The nanobody studied here covers a patch of the Paracoccus serine/threonine-protein kinase RsbW where helices bearing greasy and acidic side chains meet a loop rich in leucine and aspartate. All structures and outcomes below are computed predictions of that interface, not measurements.

Target: MSRTEFTIRATLEEVDGLSRSLADLARPCLPAEKLVGLEIAVAEALNNVVLHGYKGREGTISAALVIRDAAVTVEIRDRGQRVPEGALAAARSLDDLDPLVESGRGLGLIAGLSDRLDYDSGPDGNRLTLEFDRQDAAA

Starting nanobody: DVQLVESGGGLVQPGGSLRLSCAASESIANVAFMAWYRQGPGEQRELVAVIDSDGTPYYADSVKGRFTISRDNAKNMVYLLMSNLRPEDTAVYYCNRNNKGPWGQGTQVTVSS

The predicted pose of the binder on its target:
Amino acid sequence: MSRTEFTIRATLEEVDGLSRSLADLARPCLPAEKLVGLEIAVAEALNNVVLHGYKGREGTISAALVIRDAAVTVEIRDRGQRVPEGALAAARSLDDLDPLVESGRGLGLIAGLSDRLDYDSGPDGNRLTLEFDRQDAAA
Amino acid sequence: DVQLVESGGGLVQPGGSLRLSCAASESIANVAFMAWYRQGPGEQRELVAVIDSDGTPYYADSVKGRFTISRDNAKNMVYLLMSNLRPEDTAVYYCNRNNKGPWGQGTQVTVSS
């Protein structure tokens, strides 16, 4: 198991750099299908923290890439406004979206491109966890 | 189960263009995303392009600037317009919804000089 951690300011410029760093670390560990999905899902998740969590206010984002035998995990932490519970429920189900309920922010995309999504919000802030299975690690 | 049928593949010269179509058996208006994948001979399946429910497209670096994904919710269609095709784009192309099975038979694209 390996763990690499980053802390950045919550700006679109810095999240772009972080997205690339996380993808580069994951590249040798994932099949091509999973890597492109990770790149898109992580970029969208980080953008959501800046645009919706902090809404242009100053803040920090902490991220970790964890490589295990069976999976690659991306953890994203912030102290901004949490993701609304209705949007999380819609994203987790991956059932067709209700047109009367705005899920927004690409949460369905993030959930669908990862193998598992977990979200926790509490006094220490918010944590989003995305997990991607390693096919070559199963051998 | 939603059935997806890919079509529009064929043989094309390098630099040429093709438009692939994906017909869905049920409404795609509320689907979180639709995607195109491709698989070359002896290769792993690769994600090529994604279009989310509000129409925002995303592309793999290998096709960015050359391919355009689009959707027509009224017709339950997803398209992949491929321009400036290269031999390495040769593959069977598949569409998929929400990255879930089942997969269709795909449509063959062959780029040959």

Numbering runs sequentially along each chain, without an antibody scheme. Replaced residues always belong to the nanobody, and the partners they touch to the target. Each mutant is built on and compared with the running best, initially the starting nanobody.

## Mutant 1

Problem: In CDR1, Asn30 forms a backbone hydrogen bond with target Leu97, and Ala32 rests on Gly108. What does N30F/A32Q do?

Solution: It ranks far worse, with no reliable binding pose. Either larger side chain may crowd a close backbone approach.

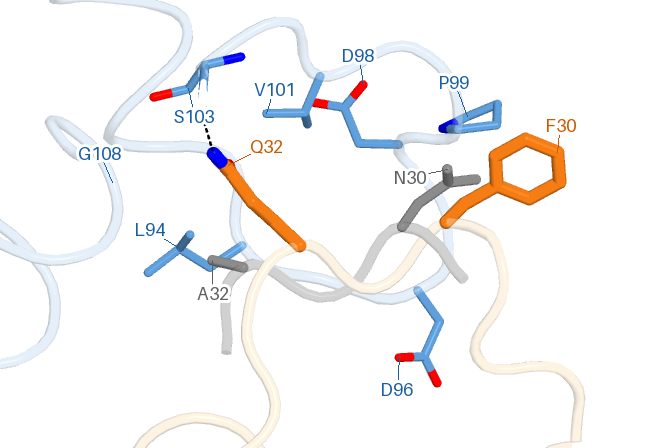
N30F/A32Q near target Leu94, Asp96 and Gly108, with old side chains gray, new ones orange and target residues blue. Only one of the repeated predictions is pictured each time, with dashes for its possible hydrogen bonds; some don't hold up in repeat predictions, and the text doesn't count them.

## Mutant 2

Problem: Val31 in CDR1 has no steady partner, and Ser53 in CDR2 grazes Leu97. How does V31T/S53I fare?

Solution: Predicted binding improves, and both replacements are kept. Thr31 only brushes Leu94 and Asp95, while Ile53 packs against Leu97 and Pro99, so added hydrophobic contact is the likelier cause.

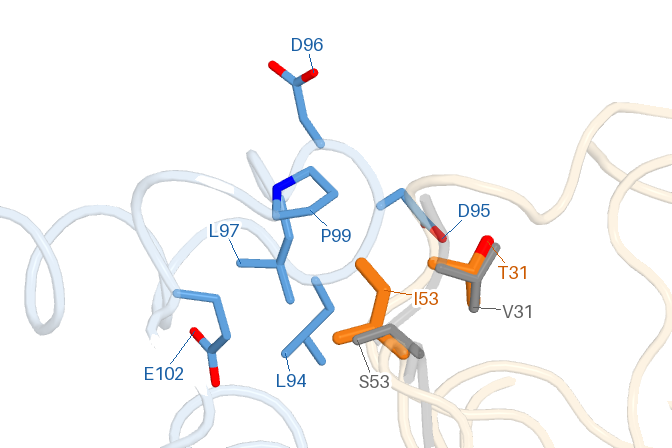
V31T/S53I with target Leu94, Asp95, Leu97 and Pro99.

## Mutant 3

Problem: Phe33 in CDR1 lies against Leu109, Gly112 and Leu113, and Arg97 in CDR3 forms a salt bridge with Asp95. What follows from F33W/R97H?

Solution: The mutant ranks far worse and cannot be placed confidently. Tryptophan may be too bulky, and mostly neutral histidine is a poor substitute in a salt bridge.

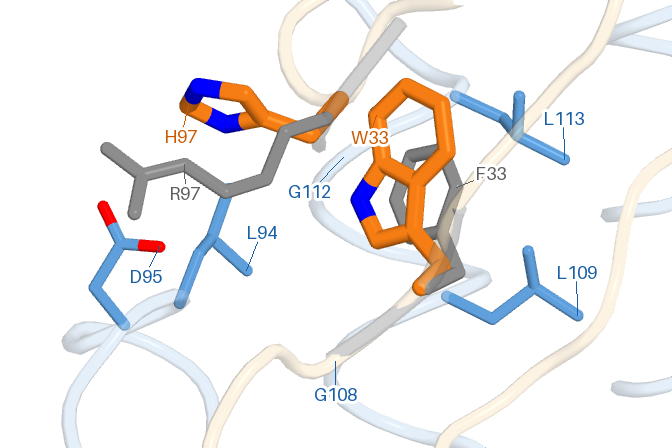
F33W/R97H laid onto the earlier pose, near target Asp95, Leu109 and Leu113.

## Mutant 4

Problem: Asn30 hydrogen-bonds to Leu97's backbone, while Tyr58 in CDR2 touches Ile40 and Leu109 and hydrogen-bonds to Glu44. Will N30G/Y58R help or hurt?

Solution: It is expected to help and becomes the running best. Gly30 bonds to the backbones of Asp96 and Leu97. Arg58 still touches Ile40 and forms a salt bridge with Glu44, and framework Arg45 gains a backbone bond to Glu33. Glycine's flexibility and arginine's charge could both contribute.

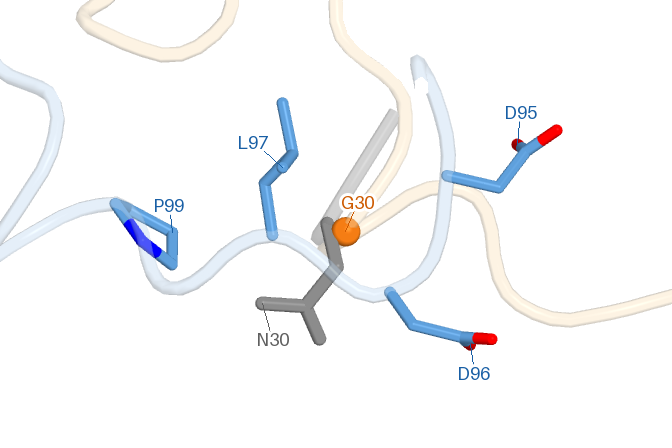
N30G beside target Asp96 and Leu97.

## Mutant 5

Problem: Ala32 now nestles against Leu94 and Gly108, bonding to Leu94's backbone. Asn98 in CDR3 hydrogen-bonds to that backbone and to Asp95. What about A32L/N98S?

Solution: Predicted binding falls sharply, leaving no trustworthy pose. Leucine may not fit, and serine may be too short for asparagine's bonds.

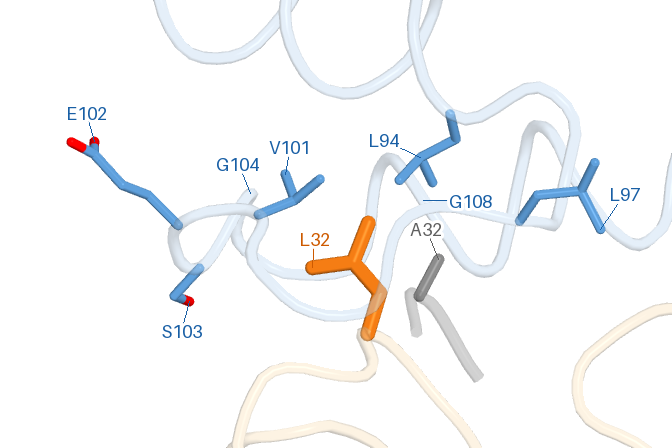
A32L near target Leu94 and Gly108.

## Mutant 6

Problem: Gly30 pairs with the backbones of Asp96 and Leu97, and Asn99 in CDR3 with that of Gly112. How does G30W/N99L compare?

Solution: It ranks far worse, without a dependable pose. Tryptophan could obstruct the backbone pairing, and leucine's side chain cannot hydrogen-bond.

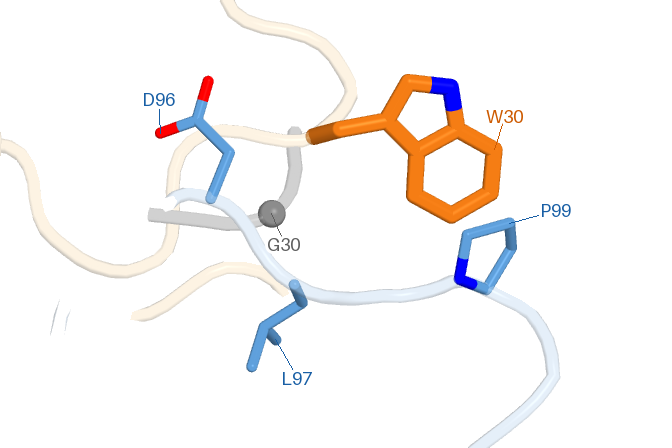
G30W beside target Asp96, Leu97 and Pro99.

## Mutant 7

Problem: Asn99 bonds to Gly112, while neighbouring Lys100 only skims Leu94. What happens with N99V/K100G?

Solution: The modelled interaction gets much weaker, and no convincing pose emerges. Losing asparagine's bond is a plausible cause, though glycine may also loosen CDR3.

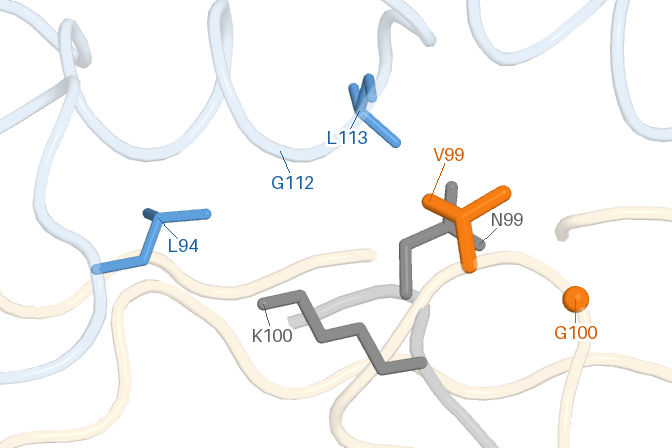
N99V/K100G with target Leu94, Gly112 and Leu113.

## Mutant 8

Problem: Val50 in CDR2 contacts Ile40 and Leu109, and Arg58 pairs with Glu44. Where does V50W/R58F rank?

Solution: It ranks far worse. Trp50 keeps valine's partners, but Phe58 has no steady contact, and the pose shifts, breaking CDR1's bonds to Leu94 and Asp96. Extra bulk and lost charge may both matter.

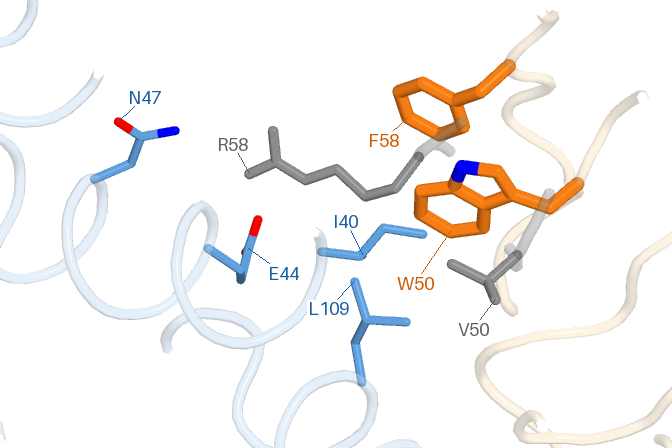
V50W/R58F with target Ile40, Glu44 and Leu109.

## Mutant 9

Problem: With Val50 on Ile40 and Leu109, and Asn99 bonded to Gly112, what does V50M/N99M bring?

Solution: Predicted binding is greatly reduced, and the pose is uncertain. Methionine may overfill the first site and cannot supply asparagine's bond at the second.

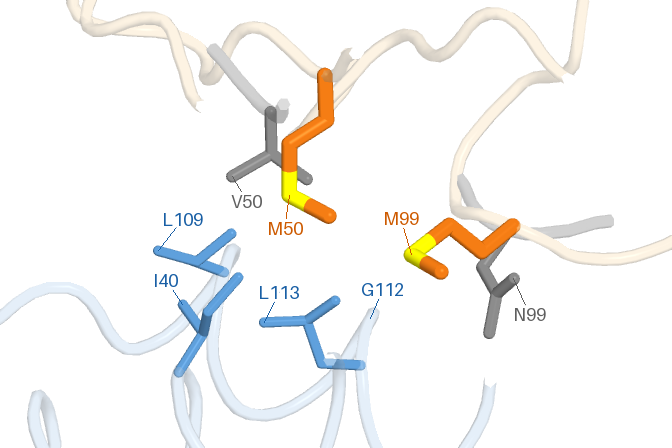
V50M/N99M near target Ile40, Leu109 and Gly112.

## Mutant 10

Problem: Ile53 lies against Leu97, Pro99 and Glu102, and nanobody Arg97 pairs with Asp95. What is the effect of I53V/R97H?

Solution: The mutant ranks worse. Val53 retains those partners, whereas His97 loses steady contact. The missing arginine salt bridge seems the likelier cost, even though nanobody Lys100 now pairs with Asp95.

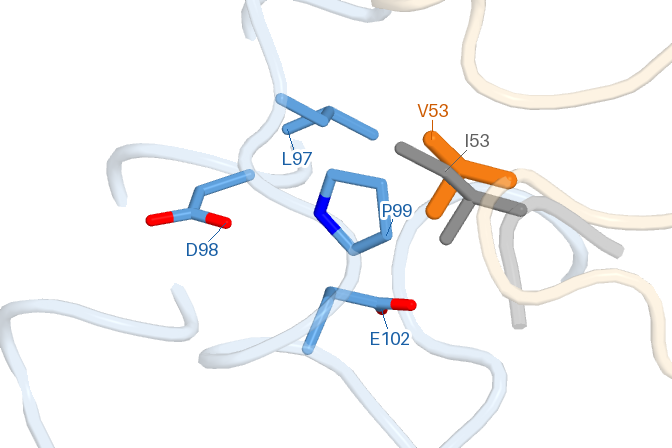
I53V with target Leu97, Pro99 and Glu102.

## Mutant 11

Problem: Val50 touches Ile40 and Leu109, and Asn98 bonds to Leu94 and Asp95. Does V50L/N98D help or hurt?

Solution: It is expected to hurt. Leu50 additionally reaches Leu113, but Asp98 loses asparagine's bonds, and CDR1 loses its bonds to Leu94 and Asp96. Target Asp95 may repel the new negative charge.

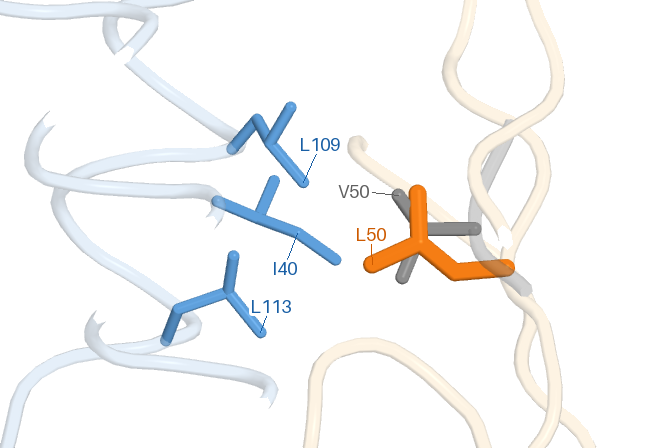
V50L with target Ile40, Leu109 and Leu113.

## Mutant 12

Problem: Phe33 covers Gly108, Leu109, Gly112 and Leu113, while Asn98 holds Leu94 and Asp95. How does F33Y/N98Y do?

Solution: It ranks far worse, and no pose is credible. A hydroxyl may suit the greasy patch poorly, and a ring at 98 may disrupt the hydrogen bonding.

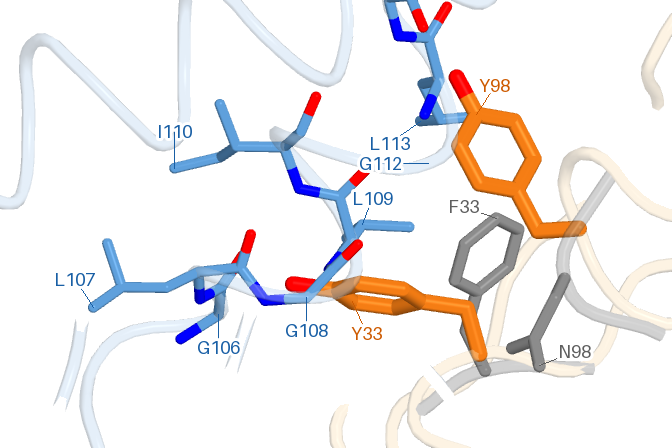
F33Y/N98Y laid onto the earlier pose, near target Gly108, Leu109, Gly112 and Leu113.

## Mutant 13

Problem: Thr31 brushes Leu94 and Asp95, and Ile53 meets Leu97, Pro99 and Glu102. What comes of T31L/I53F?

Solution: The modelled interaction gets weaker. Leu31 presses on Asp95, Phe53 misses Glu102, and nanobody Asn99 loses its bond to Gly112. The larger side chains may nudge the loops out of place.

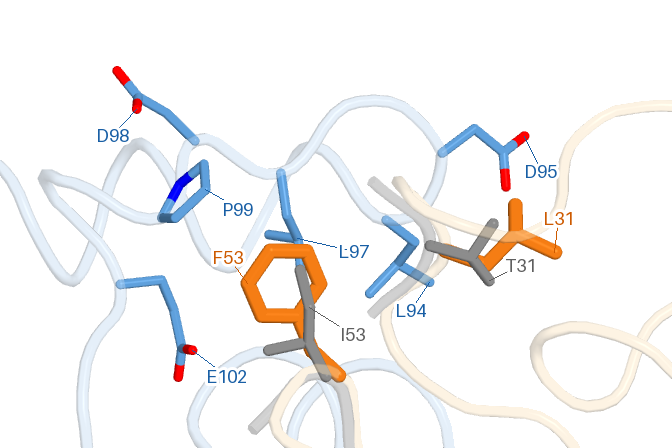
T31L/I53F with target Asp95, Leu97, Pro99 and Glu102.

## Mutant 14

Problem: Arg58 pairs with Glu44 and touches Ile40, while Asn99 bonds to Gly112. How does R58K/N99D compare?

Solution: Predicted binding drops steeply, with no reliable pose. Lysine keeps the charge, whereas aspartate's side chain cannot donate a hydrogen bond. That points toward position 99 without clearing lysine.

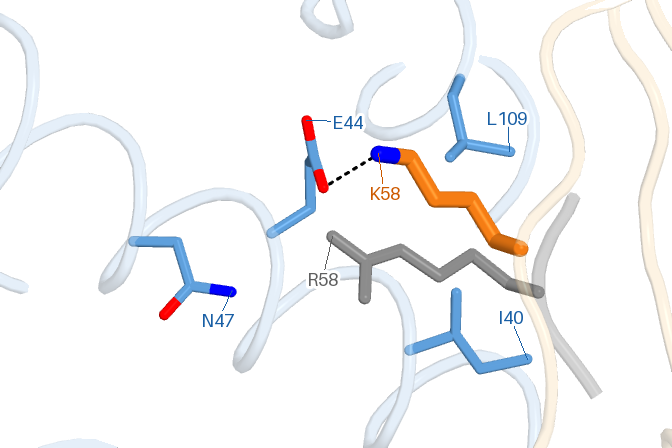
R58K near target Ile40 and Glu44.

## Mutant 15

Problem: Val50 sits on Ile40 and Leu109, and Ile53 on Leu97, Pro99 and Glu102. What does V50Y/I53V do?

Solution: It ranks far worse. The pose shifts, Tyr50 keeps only Ile40, and Val53 loses steady contact. Since valine held its partners in mutant 10, the bulky tyrosine is the stronger suspect.

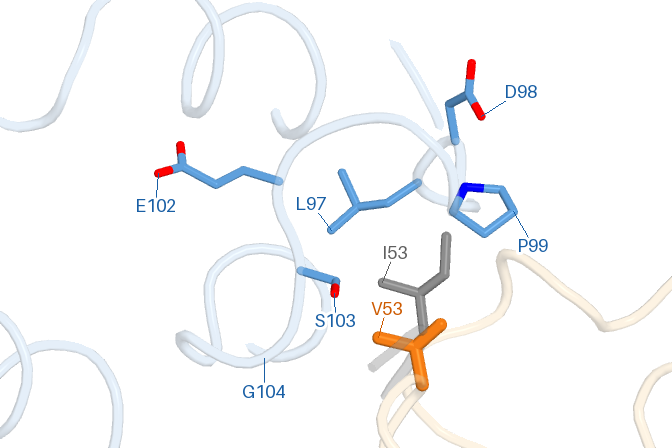
I53V near target Leu97, Pro99 and Glu102.

## Mutant 16

Problem: Phe33 covers Gly108, Leu109, Gly112 and Leu113, and Asp54 in CDR2 grazes Gly104. How does F33I/D54V fare?

Solution: Predicted binding improves, giving a new running best. Ile33 keeps all but Gly108, Val54 packs on Pro99 and Glu102, and nanobody Val50 reaches Leu113. Closer packing and one less acid near Glu102 may both help, although nanobody Asp52 now approaches that glutamate.

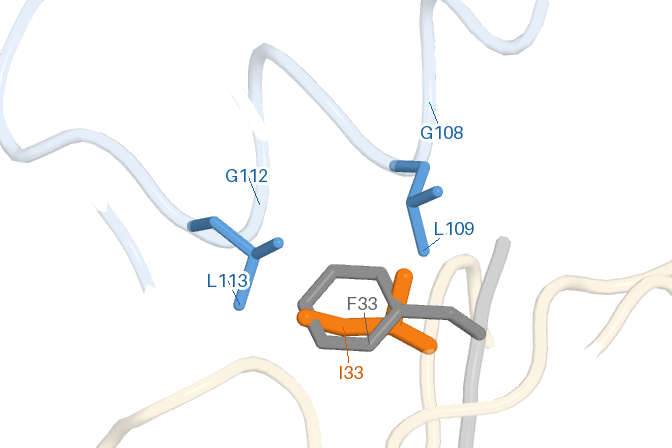
F33I with target Gly108, Leu109, Gly112 and Leu113.

## Mutant 17

Problem: Gly30 bonds to the backbones of Asp96 and Leu97, and Thr31 skims Leu94 and Asp95. What follows from G30K/T31E?

Solution: The modelled interaction gets far weaker. The pose shifts, Lys30 only grazes Asp95, and Glu31 finds no steady partner. Lysine may spoil the backbone pairing, and the acidic target loop may repel glutamate.

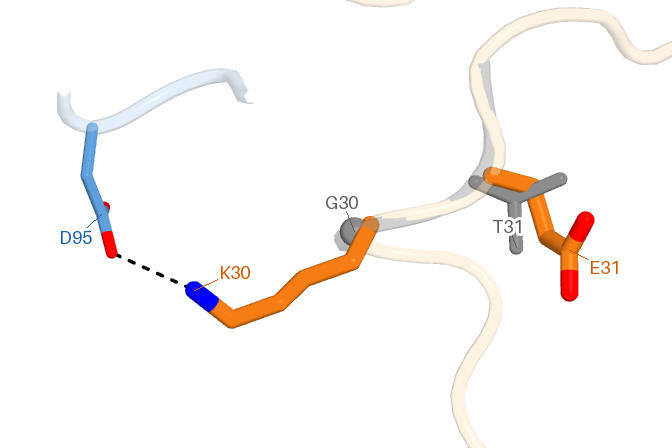
G30K/T31E near target Asp95, with the old nanobody laid onto the new pose.

## What the predictions favor

The overall best is mutant 16, carrying N30G/V31T/F33I/S53I/D54V/Y58R. It ranks far better than the start, with a confidently predicted interface.

Final nanobody: DVQLVESGGGLVQPGGSLRLSCAASESIAGTAIMAWYRQGPGEQRELVAVIDIVGTPRYADSVKGRFTISRDNAKNMVYLLMSNLRPEDTAVYYCNRNNKGPWGQGTQVTVSS

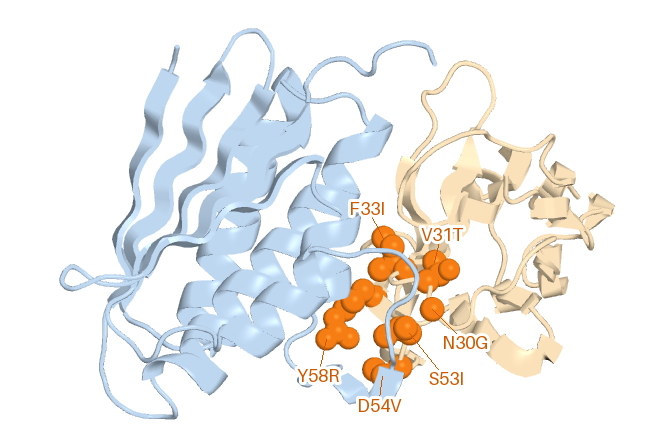
The final complex, with the target pale blue, the nanobody pale orange and side chains that differ from the start as orange spheres.

Because replacements came in pairs, individual preferences remain inferences. Along the target's Leu94 to Leu97 loop, the predictions favor small nanobody residues, Gly30 and Ala32, that allow backbone pairing. Moderate aliphatic side chains suit the greasy patches: Ile33 and Val50 on target Leu109 and Leu113, and Ile53 and Val54 around target Pro99.

Nanobody arginines at 45, 58 and 97 complement target Glu33, Glu44 and Asp95. In CDR3, the predictions favor Asn98, bonded to target Leu94 and Asp95, and Asn99, now bonded to target Leu113's backbone. Framework Tyr37, Gln44, Leu47 and Ala60 cover the target helix from Ala32 to Val36, and framework Asp61 pairs with target Arg20.

The predictions argue against bulk at nanobody positions 30, 32 and 50, rings larger than phenylalanine at 33, new acids facing the aspartate-rich loop, and giving up either CDR3 asparagine or the charges at 58 and 97.